# Reading a minibinder interface on a YCII-related protein

A phenylalanine set in a helix, right beside a glutamate, is the landmark of this site on a YCII-related domain-containing protein from Actinomycetota. The site also takes in a glycine-rich strand and a loop bearing a histidine and a proline.

Target sequence: MKYVILIHSNPQPWGHPTTDYIPEQQALPKADSDRMTAEFEQILTEMSENGELEGGQALGDPTSARLYRWAGGKPIATDGPYAEAKEHLAGFFLINVASQERAEEIVAKFSGPGETVELRPIWEG

The binder has 83 residues and faces the target with two helices.

Starting binder sequence: GREELEAEEKALEEIIATLQEIADTIIQTVAALKNLADSTDSGEIRAEANAIMKALQKILAKTWIAIHRNFKALGEVRYRLAQ

Computed backbone of the complex, before any changes:
């Protein structure tokens, strides 16, 4: 079963999809932050060794994005990000797992304060 | 200083790019070996394909950990450059 894991956050400044610049996570005691890092590395190792991780990318600063909207019968380009967005897509992972239960277990371990982590099934027809 | 941070940023970007190429190559190779293991009638070829896959998946795990740690280092350098 294939899913995409979409990571939305608002790191300040924007650099990479690390939690080090998310204010809610900077507020954590060091011991909690270290534990969360170790747990993330453990699940990443487990996914890789089980062949569950098929890829992923970190995305650049949303201010470098361009938005294309259909208006007046044509695409109209504007500089991003979405003006209304409080969080932006920071990165994604592509996974292939044996069950939805396993996908949800992985997503829970990717989640933390100040992030919205979306699990979306890949449309396979 | 700033020049030293900019040199460190560039070095980290090159390391990450190299590690990502390695990860992508391993992912593609594992996918090909899985297709071979699923399609072959030979138990011996299937067993060999599975063994190579397991070895590559262990290397992939180490590669992803290295990528993650270098991303954290790069984020720190960029934070300091933005100060």
């Amino acid at each position: 079963m294939k899913y995409v894991i979409l990571i939305h956050s608002n790191p300040q400044p924007w650099g990479h999809p690390t939690t080090d610049y998310i204010p809610e996570q900077q507020a954590l005691p060091k011991a909690d932050s270290d534990r969360m890092t170790a747990e993330f590395e453990q699940i990443l190792t487990e996914m890789s060794e089980n062949g569950e991780l098929e890829g992923g990318q970190a995305l650049g600063d949303p201010t470098s994005a361009r938005l294309y909207r259909w208006a007046g019968g044509k695409p109209i380009a504007t500089d991003g990000p979405y003006a209304e967005a409080k969080e932006h897509l920071a990165g994604f992972f592509l996974i292939n797992v044996a069950s939805q239960e396993r996908a949800e277990e992985i997503v829970a371990k990717f989640s933390g304060p100040g992030e919205t982590v979306e699990l979306r099934p890949i449309w396979e027809g | 200083g700033r020049e030293e941070l900019e040199a460190e940023e560039k070095a980290l970007e090159e390391i990450i790019a190299t590690l990502q190429e390695i990860a992508d190559t391993i992912i593609q190779t594992v996918a090909a070996l899985k297709n071979l293991a699923d399609s072959t009638d030979s138990g011996e070829i299937r067993a060999e394909a599975n063994a190579i896959m397991k070895a590559l998946q262990k290397i992939l795990a180490k590669t992803w950990i290295a990528i993650h740690r270098n991303f954290k280092a790069l984020g720190e350098v960029r934070y300091r450059l933005a100060q």

All structures and outcomes here come from prediction, and none from measurement. Each trial makes one or more substitutions in the binder and is compared with the parent sequence, the best design up to that point.

## 1. I27Y

What happens when I27, on the binder's first helix, becomes tyrosine? The design ranks better. Isoleucine rests against the target's E54, whereas tyrosine extends across L53, E54 and G55. Glycine leaves a strand's backbone accessible, so a flat ring plausibly suits this surface. Elsewhere, binder W64 reaches target F93 and binder H68 gains a hydrogen bond to target E41. I27Y joins the parent sequence.

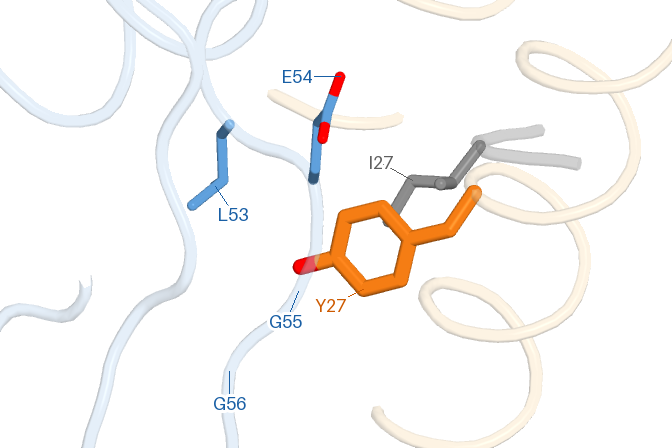
I27Y beside target L53, E54, G55 and G56, with the old side chain in gray, the new one in orange and target residues in blue. The close-ups each come from a single predicted structure, whose polar contacts are dashed; the text follows the consensus of the predictions, so the two can differ.

## 2. D24Q/Y27K

How does the first helix take D24Q/Y27K? The predicted effect is negative. Lysine hydrogen-bonds to the backbone of target E54 but gives up the ring's broad coverage, while glutamine loses the aspartate's faint contact with target Q57. Either substitution could be responsible, and neither is kept.

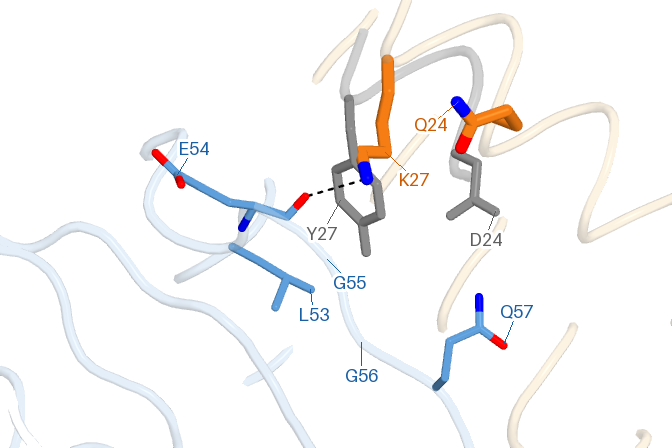
D24Q/Y27K with the target stretch from L53 to Q57.

## 3. W64F

On the second helix, can phenylalanine stand in for the binder's W64? W64F ranks worse and is dropped. Tryptophan lies against target L53, G56 and F93, while the smaller ring only grazes L44. Binder H68 also loses its hydrogen bond to target E41. Phenylalanine may retain the rigidity of an aromatic side chain without the reach that makes it useful here.

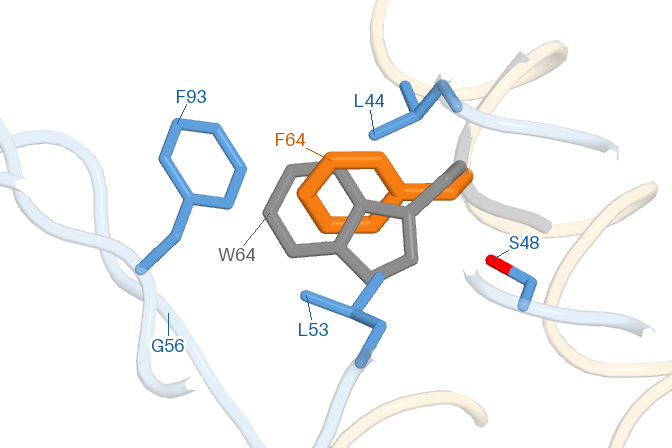
W64F among target L44, S48, L53, G56 and F93.

## 4. K58H

Does it matter if the binder's K58, also on the second helix, becomes histidine? The substitution is predicted to be neutral. Lysine leans on target E49, and histidine hydrogen-bonds to the same glutamate. A surface hydrogen bond competes with water, which may explain why it adds so little. The parent sequence keeps K58.

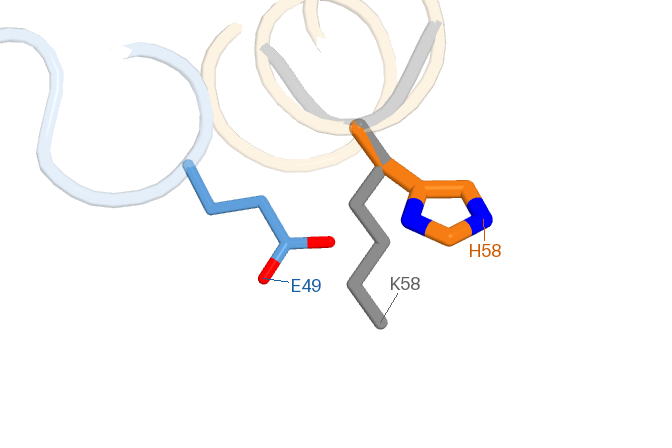
K58H next to target E49.

## 5. A61G

What follows when A61G removes a methyl group from the second helix? The design ranks about the same. Alanine sits against target T45 and E49, and glycine only skims T45 and S48. The methyl's contacts therefore appear dispensable, though with no gain the parent sequence is unchanged.

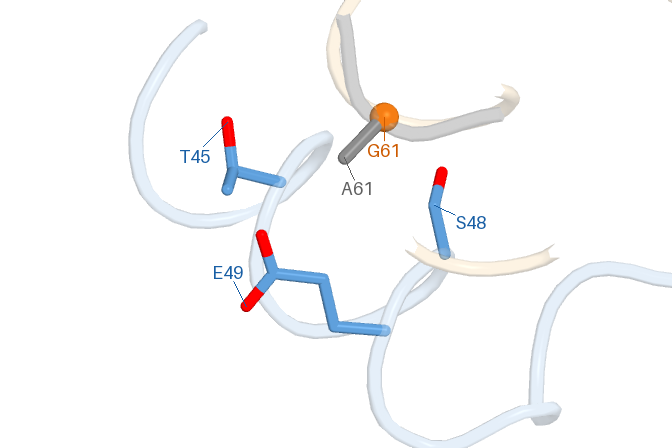
A61G opposite target T45, S48 and E49.

## 6. Y79F

Near the end of the second helix, what does Y79F do? Losing the hydroxyl is predicted to be tolerated, with no clear gain. Both rings lie against target P13 and Y21, suggesting that the ring itself supplies this contact. Tyrosine stays.

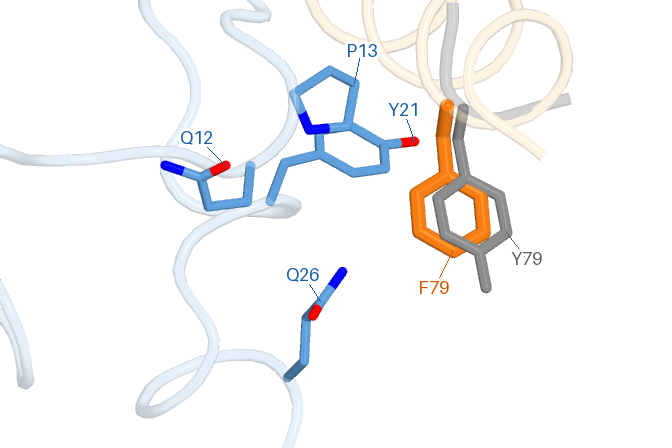
Y79F with target Q12, P13, Y21 and Q26.

## 7. L60Y

How does a larger side chain fare when the binder's L60 becomes tyrosine? L60Y is predicted to be damaging. Tyrosine retains leucine's contact with target S48, reaches L53 and hydrogen-bonds to its backbone. However, binder Y27 loses target G55, binder Q57 loses target G51, and a backbone hydrogen bond between binder E76 and target Y21 disappears. The ring may win its contacts by shifting the rest of the interface. Leucine remains.

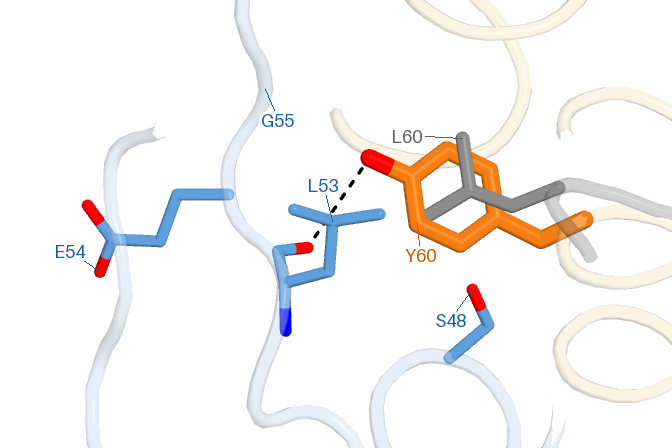
L60Y near target S48, L53, E54 and G55.

## 8. R69E

What if R69E reverses a charge on the second helix? The ranking hardly moves. Arginine's salt bridge with target E41 gives way to like charges sitting close together, which would ordinarily carry a cost. The contacts do not explain this tolerance. R69 stays in the parent sequence.

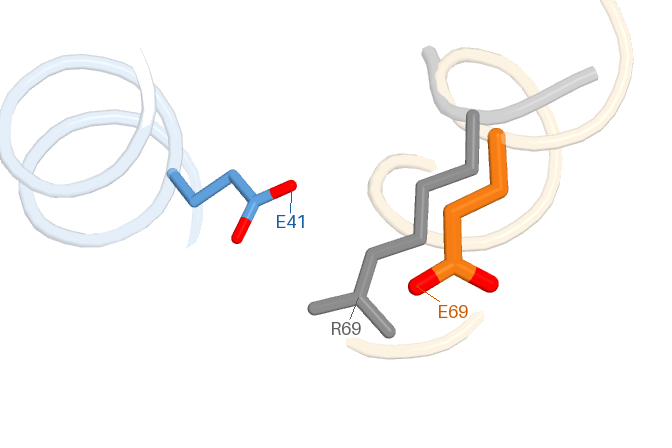
R69E alongside target E41.

## 9. L60A

How does the design respond when the binder's L60 is shortened to alanine? The predicted effect is neutral. Contact with target S48 fades, while binder Q20 engages target G56 and Q57. The leucine may contribute little, or the new contacts may offset its loss. L60A is not carried forward.

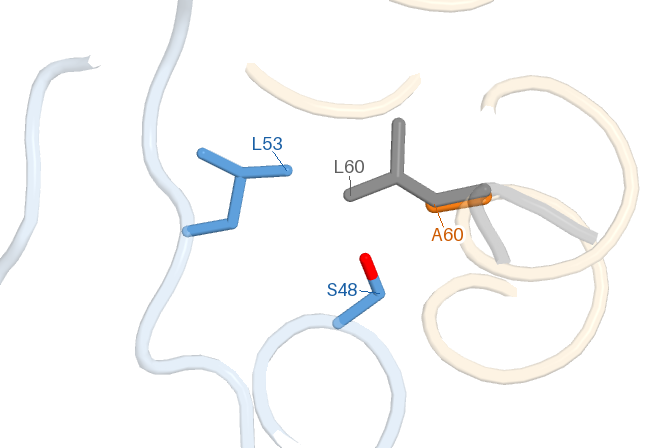
L60A with target S48 and L53.

## 10. A61T

What does threonine do in place of the binder's A61? A61T ranks far worse and is discarded. Alanine fits against target T45 and E49, but the variant cannot be placed reliably on the target, so there are no new contacts to read. A reasonable inference is that the helices approach too closely here for a branched side chain.

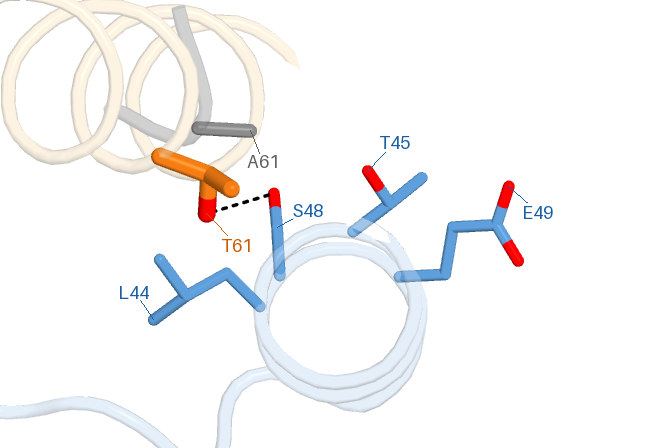
A61T with target L44, T45, S48 and E49.

## 11. Q57G/L60I

What comes of Q57G/L60I, about a turn apart on the binder's second helix? The pair is predicted to be strongly deleterious. Glutamine's contacts with target E49 and G51 dwindle to glycine's light brush with S48 and E49, while isoleucine still meets S48. Binder H68 also lets go of target E41. Glycine can loosen a helix, and isoleucine branches closer to the backbone than leucine, but their effects cannot be separated here. Both are left behind.

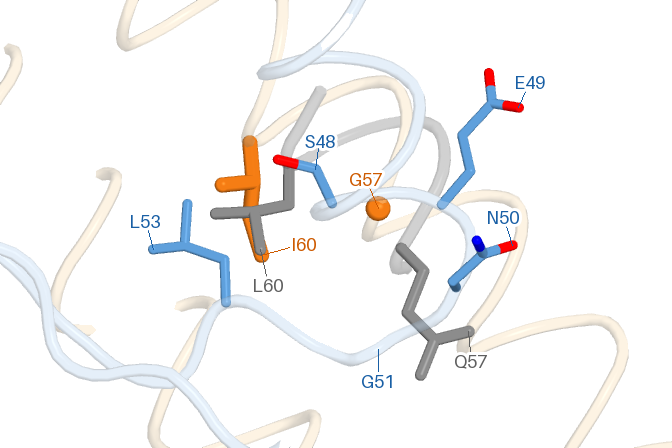
Q57G/L60I facing target S48, E49, N50, G51 and L53.

## 12. A61E

How does a flexible, charged side chain behave when the binder's A61 becomes glutamate? The predicted effect is strongly negative, and no dependable arrangement of the complex emerges. Alanine lies next to target T45 and E49, so glutamate would bring both bulk and negative charge to an acidic neighbor. The parent sequence stands.

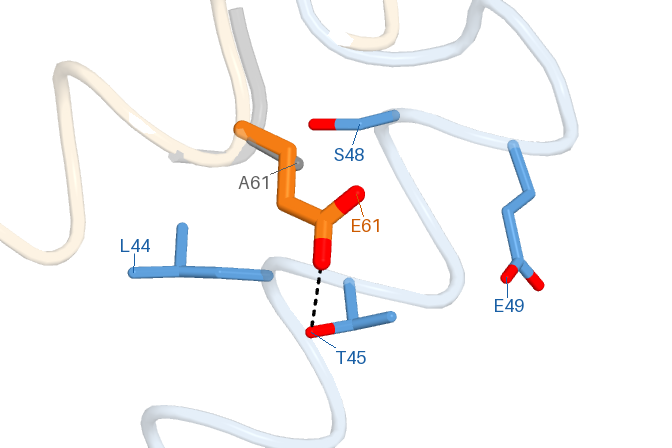
A61E with target L44, T45, S48 and E49.

## 13. A61I

Does hydrophobic isoleucine behave differently at binder position 61? It does not: A61I also ranks far worse, with no trustworthy placement on the target, and is set aside. Polar, charged and nonpolar replacements all fare badly while glycine is tolerated. Size is thus the likeliest constraint opposite target T45 and E49.

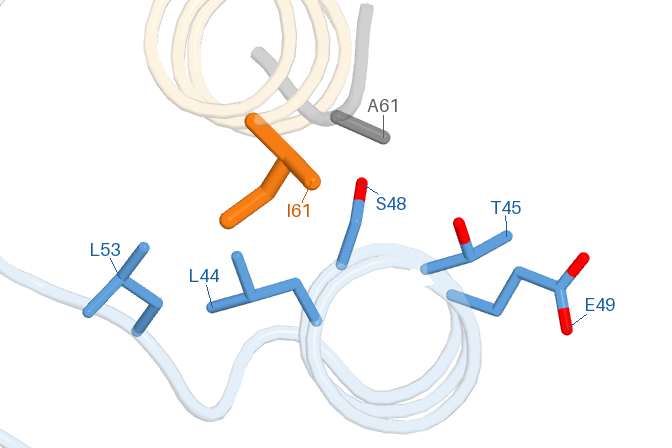
A61I with target L44, T45, S48, E49 and L53.

## 14. A61G/W64L

What happens when A61G/W64L shrinks two side chains on the second helix together? The combination is predicted to be advantageous. Glycine gives up alanine's contacts and just brushes target S48. Leucine trades tryptophan's hold on target L53, G56 and F93 for glancing contact with L44, S48 and L53. Meanwhile, binder Q20 hydrogen-bonds to the backbone of target G56 and settles against target Q57.

A61G alone is neutral, which points to the leucine, at least with glycine nearby. Its sparse contacts do not explain the gain, though a compact, nonaromatic side chain may let the binder seat differently. Both substitutions enter the parent sequence.

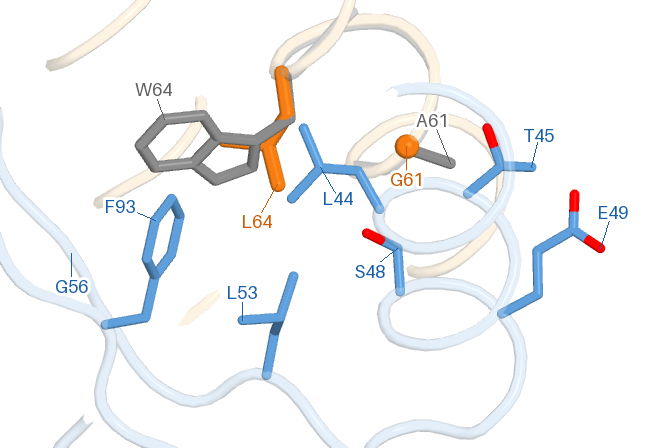
A61G/W64L amid target L44, T45, S48, E49, L53, G56 and F93.

## 15. Y27Q

Back on the first helix, can glutamine take the place of the binder's Y27? Y27Q is predicted to be highly damaging. Glutamine only skims target L53, E54 and G55, which tyrosine covers closely. Binder Q20 and D24 also lose their hydrogen bonds to the target strand, suggesting that the ring steadies this whole stretch of helix. Tyrosine is retained.

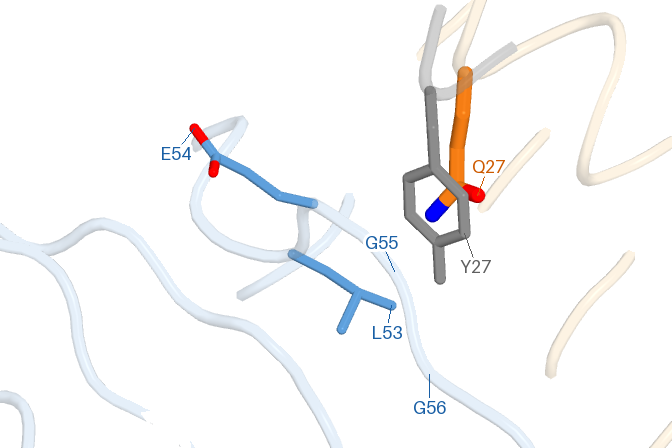
Y27Q beside target L53, E54, G55 and G56.

## 16. H68F

What does exchanging one ring for another, H68F, do on the second helix? It is predicted to be beneficial. Phenylalanine preserves histidine's contacts with target P17, F40 and E41 and adds T37. A larger, nonpolar ring plausibly suits the proline and phenylalanine there, and in this parent sequence histidine has no hydrogen bond to target E41 left to lose. H68F is carried forward.

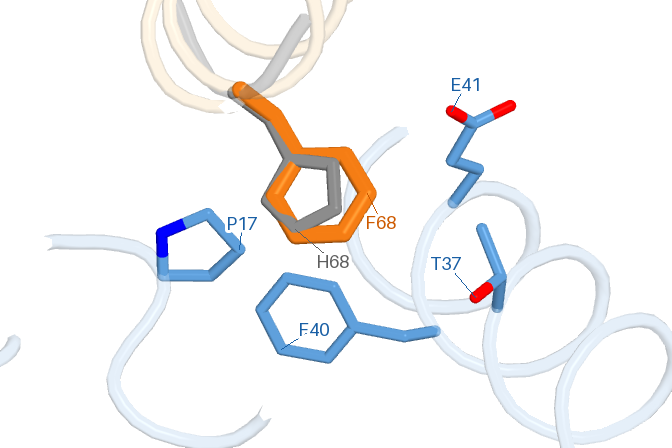
H68F among target P17, T37, F40 and E41.

## 17. L64Y

How does the design fare when L64Y returns a ring to binder position 64? It ranks far worse. Tyrosine presses on target L53 and G55, where leucine makes only light contacts in the area. Yet binder Y27 loses target L53, and binder Q20 parts from target G56 and Q57. The new ring seems to compete with the first helix for the strand. Leucine stays.

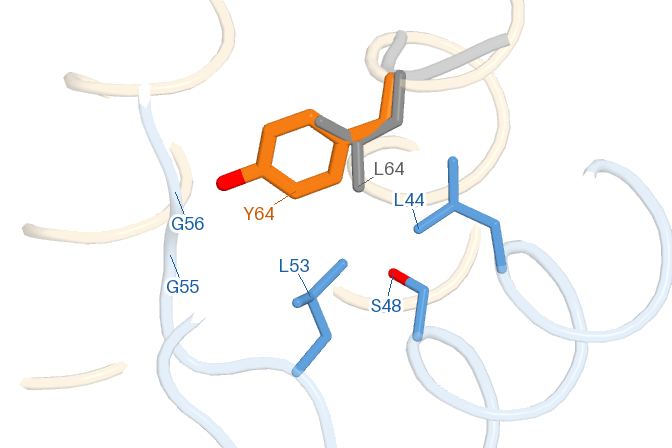
L64Y with target L44, S48, L53, G55 and G56.

## 18. Y27T/I65K

What results from Y27T/I65K, one substitution on each helix? The predicted effect is strongly negative. Threonine scarcely reaches target E54 and G55, and binder Q20 again leaves the strand. Lysine keeps isoleucine's contact with target L44, loses E41 and hydrogen-bonds to T45. Losing the tyrosine is a plausible cause, given Y27Q, but neither substitution is tried alone. Neither is adopted.

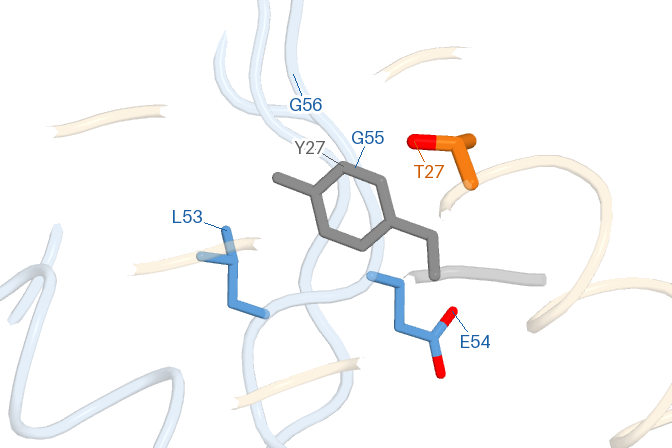
Y27T beside target L53, E54, G55 and G56.

## The resulting design

The best design overall comes from trial 16 and carries I27Y/A61G/W64L/H68F. It ranks far better than the start, and its interface is predicted with confidence.

Final binder sequence: GREELEAEEKALEEIIATLQEIADTIYQTVAALKNLADSTDSGEIRAEANAIMKALQKILGKTLIAIFRNFKALGEVRYRLAQ

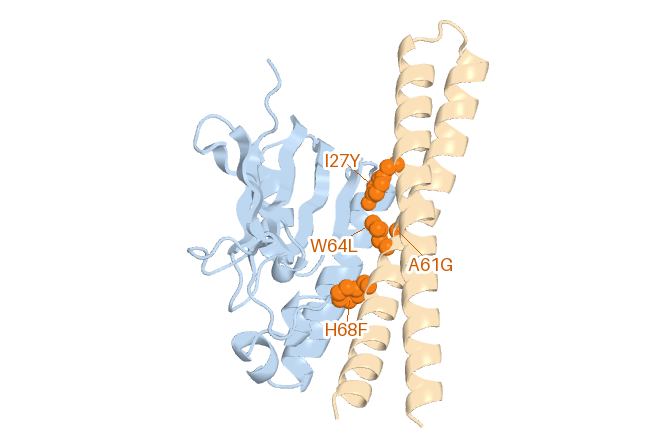
The whole final complex, with the target in pale blue, the binder in pale orange and side chains that differ from the start as orange spheres.

## What this target wants from a binder

The predictions favor aromatic rings at two binder positions: tyrosine at 27, across target L53 to G55, and phenylalanine at 68, against target P17, T37, F40 and E41. Along the strand, binder Q20 and D24 add hydrogen bonds, and binder K34 forms a salt bridge with target E54. On the second helix, I65 meets target E41 and L44, binder F71 meets target H16 and A58, and binder K72 pairs with target D20. None of these supporting residues is varied on its own.

Elsewhere the predictions favor restraint. Binder position 61 suits glycine or alanine, and every larger residue tried ranks far worse. At 64, leucine together with G61 ranks best, while phenylalanine and tyrosine each fall below their parent sequence. Binder positions 58, 69 and 79 accept the substitutions tried, and 60 accepts alanine.

The changes to avoid are removing the ring at 27, adding bulk at 61, placing tyrosine at 60 or 64, and combining Q57G with L60I. A side chain that gains contacts locally can still lower the ranking, so each substitution is best judged across the whole modelled interface.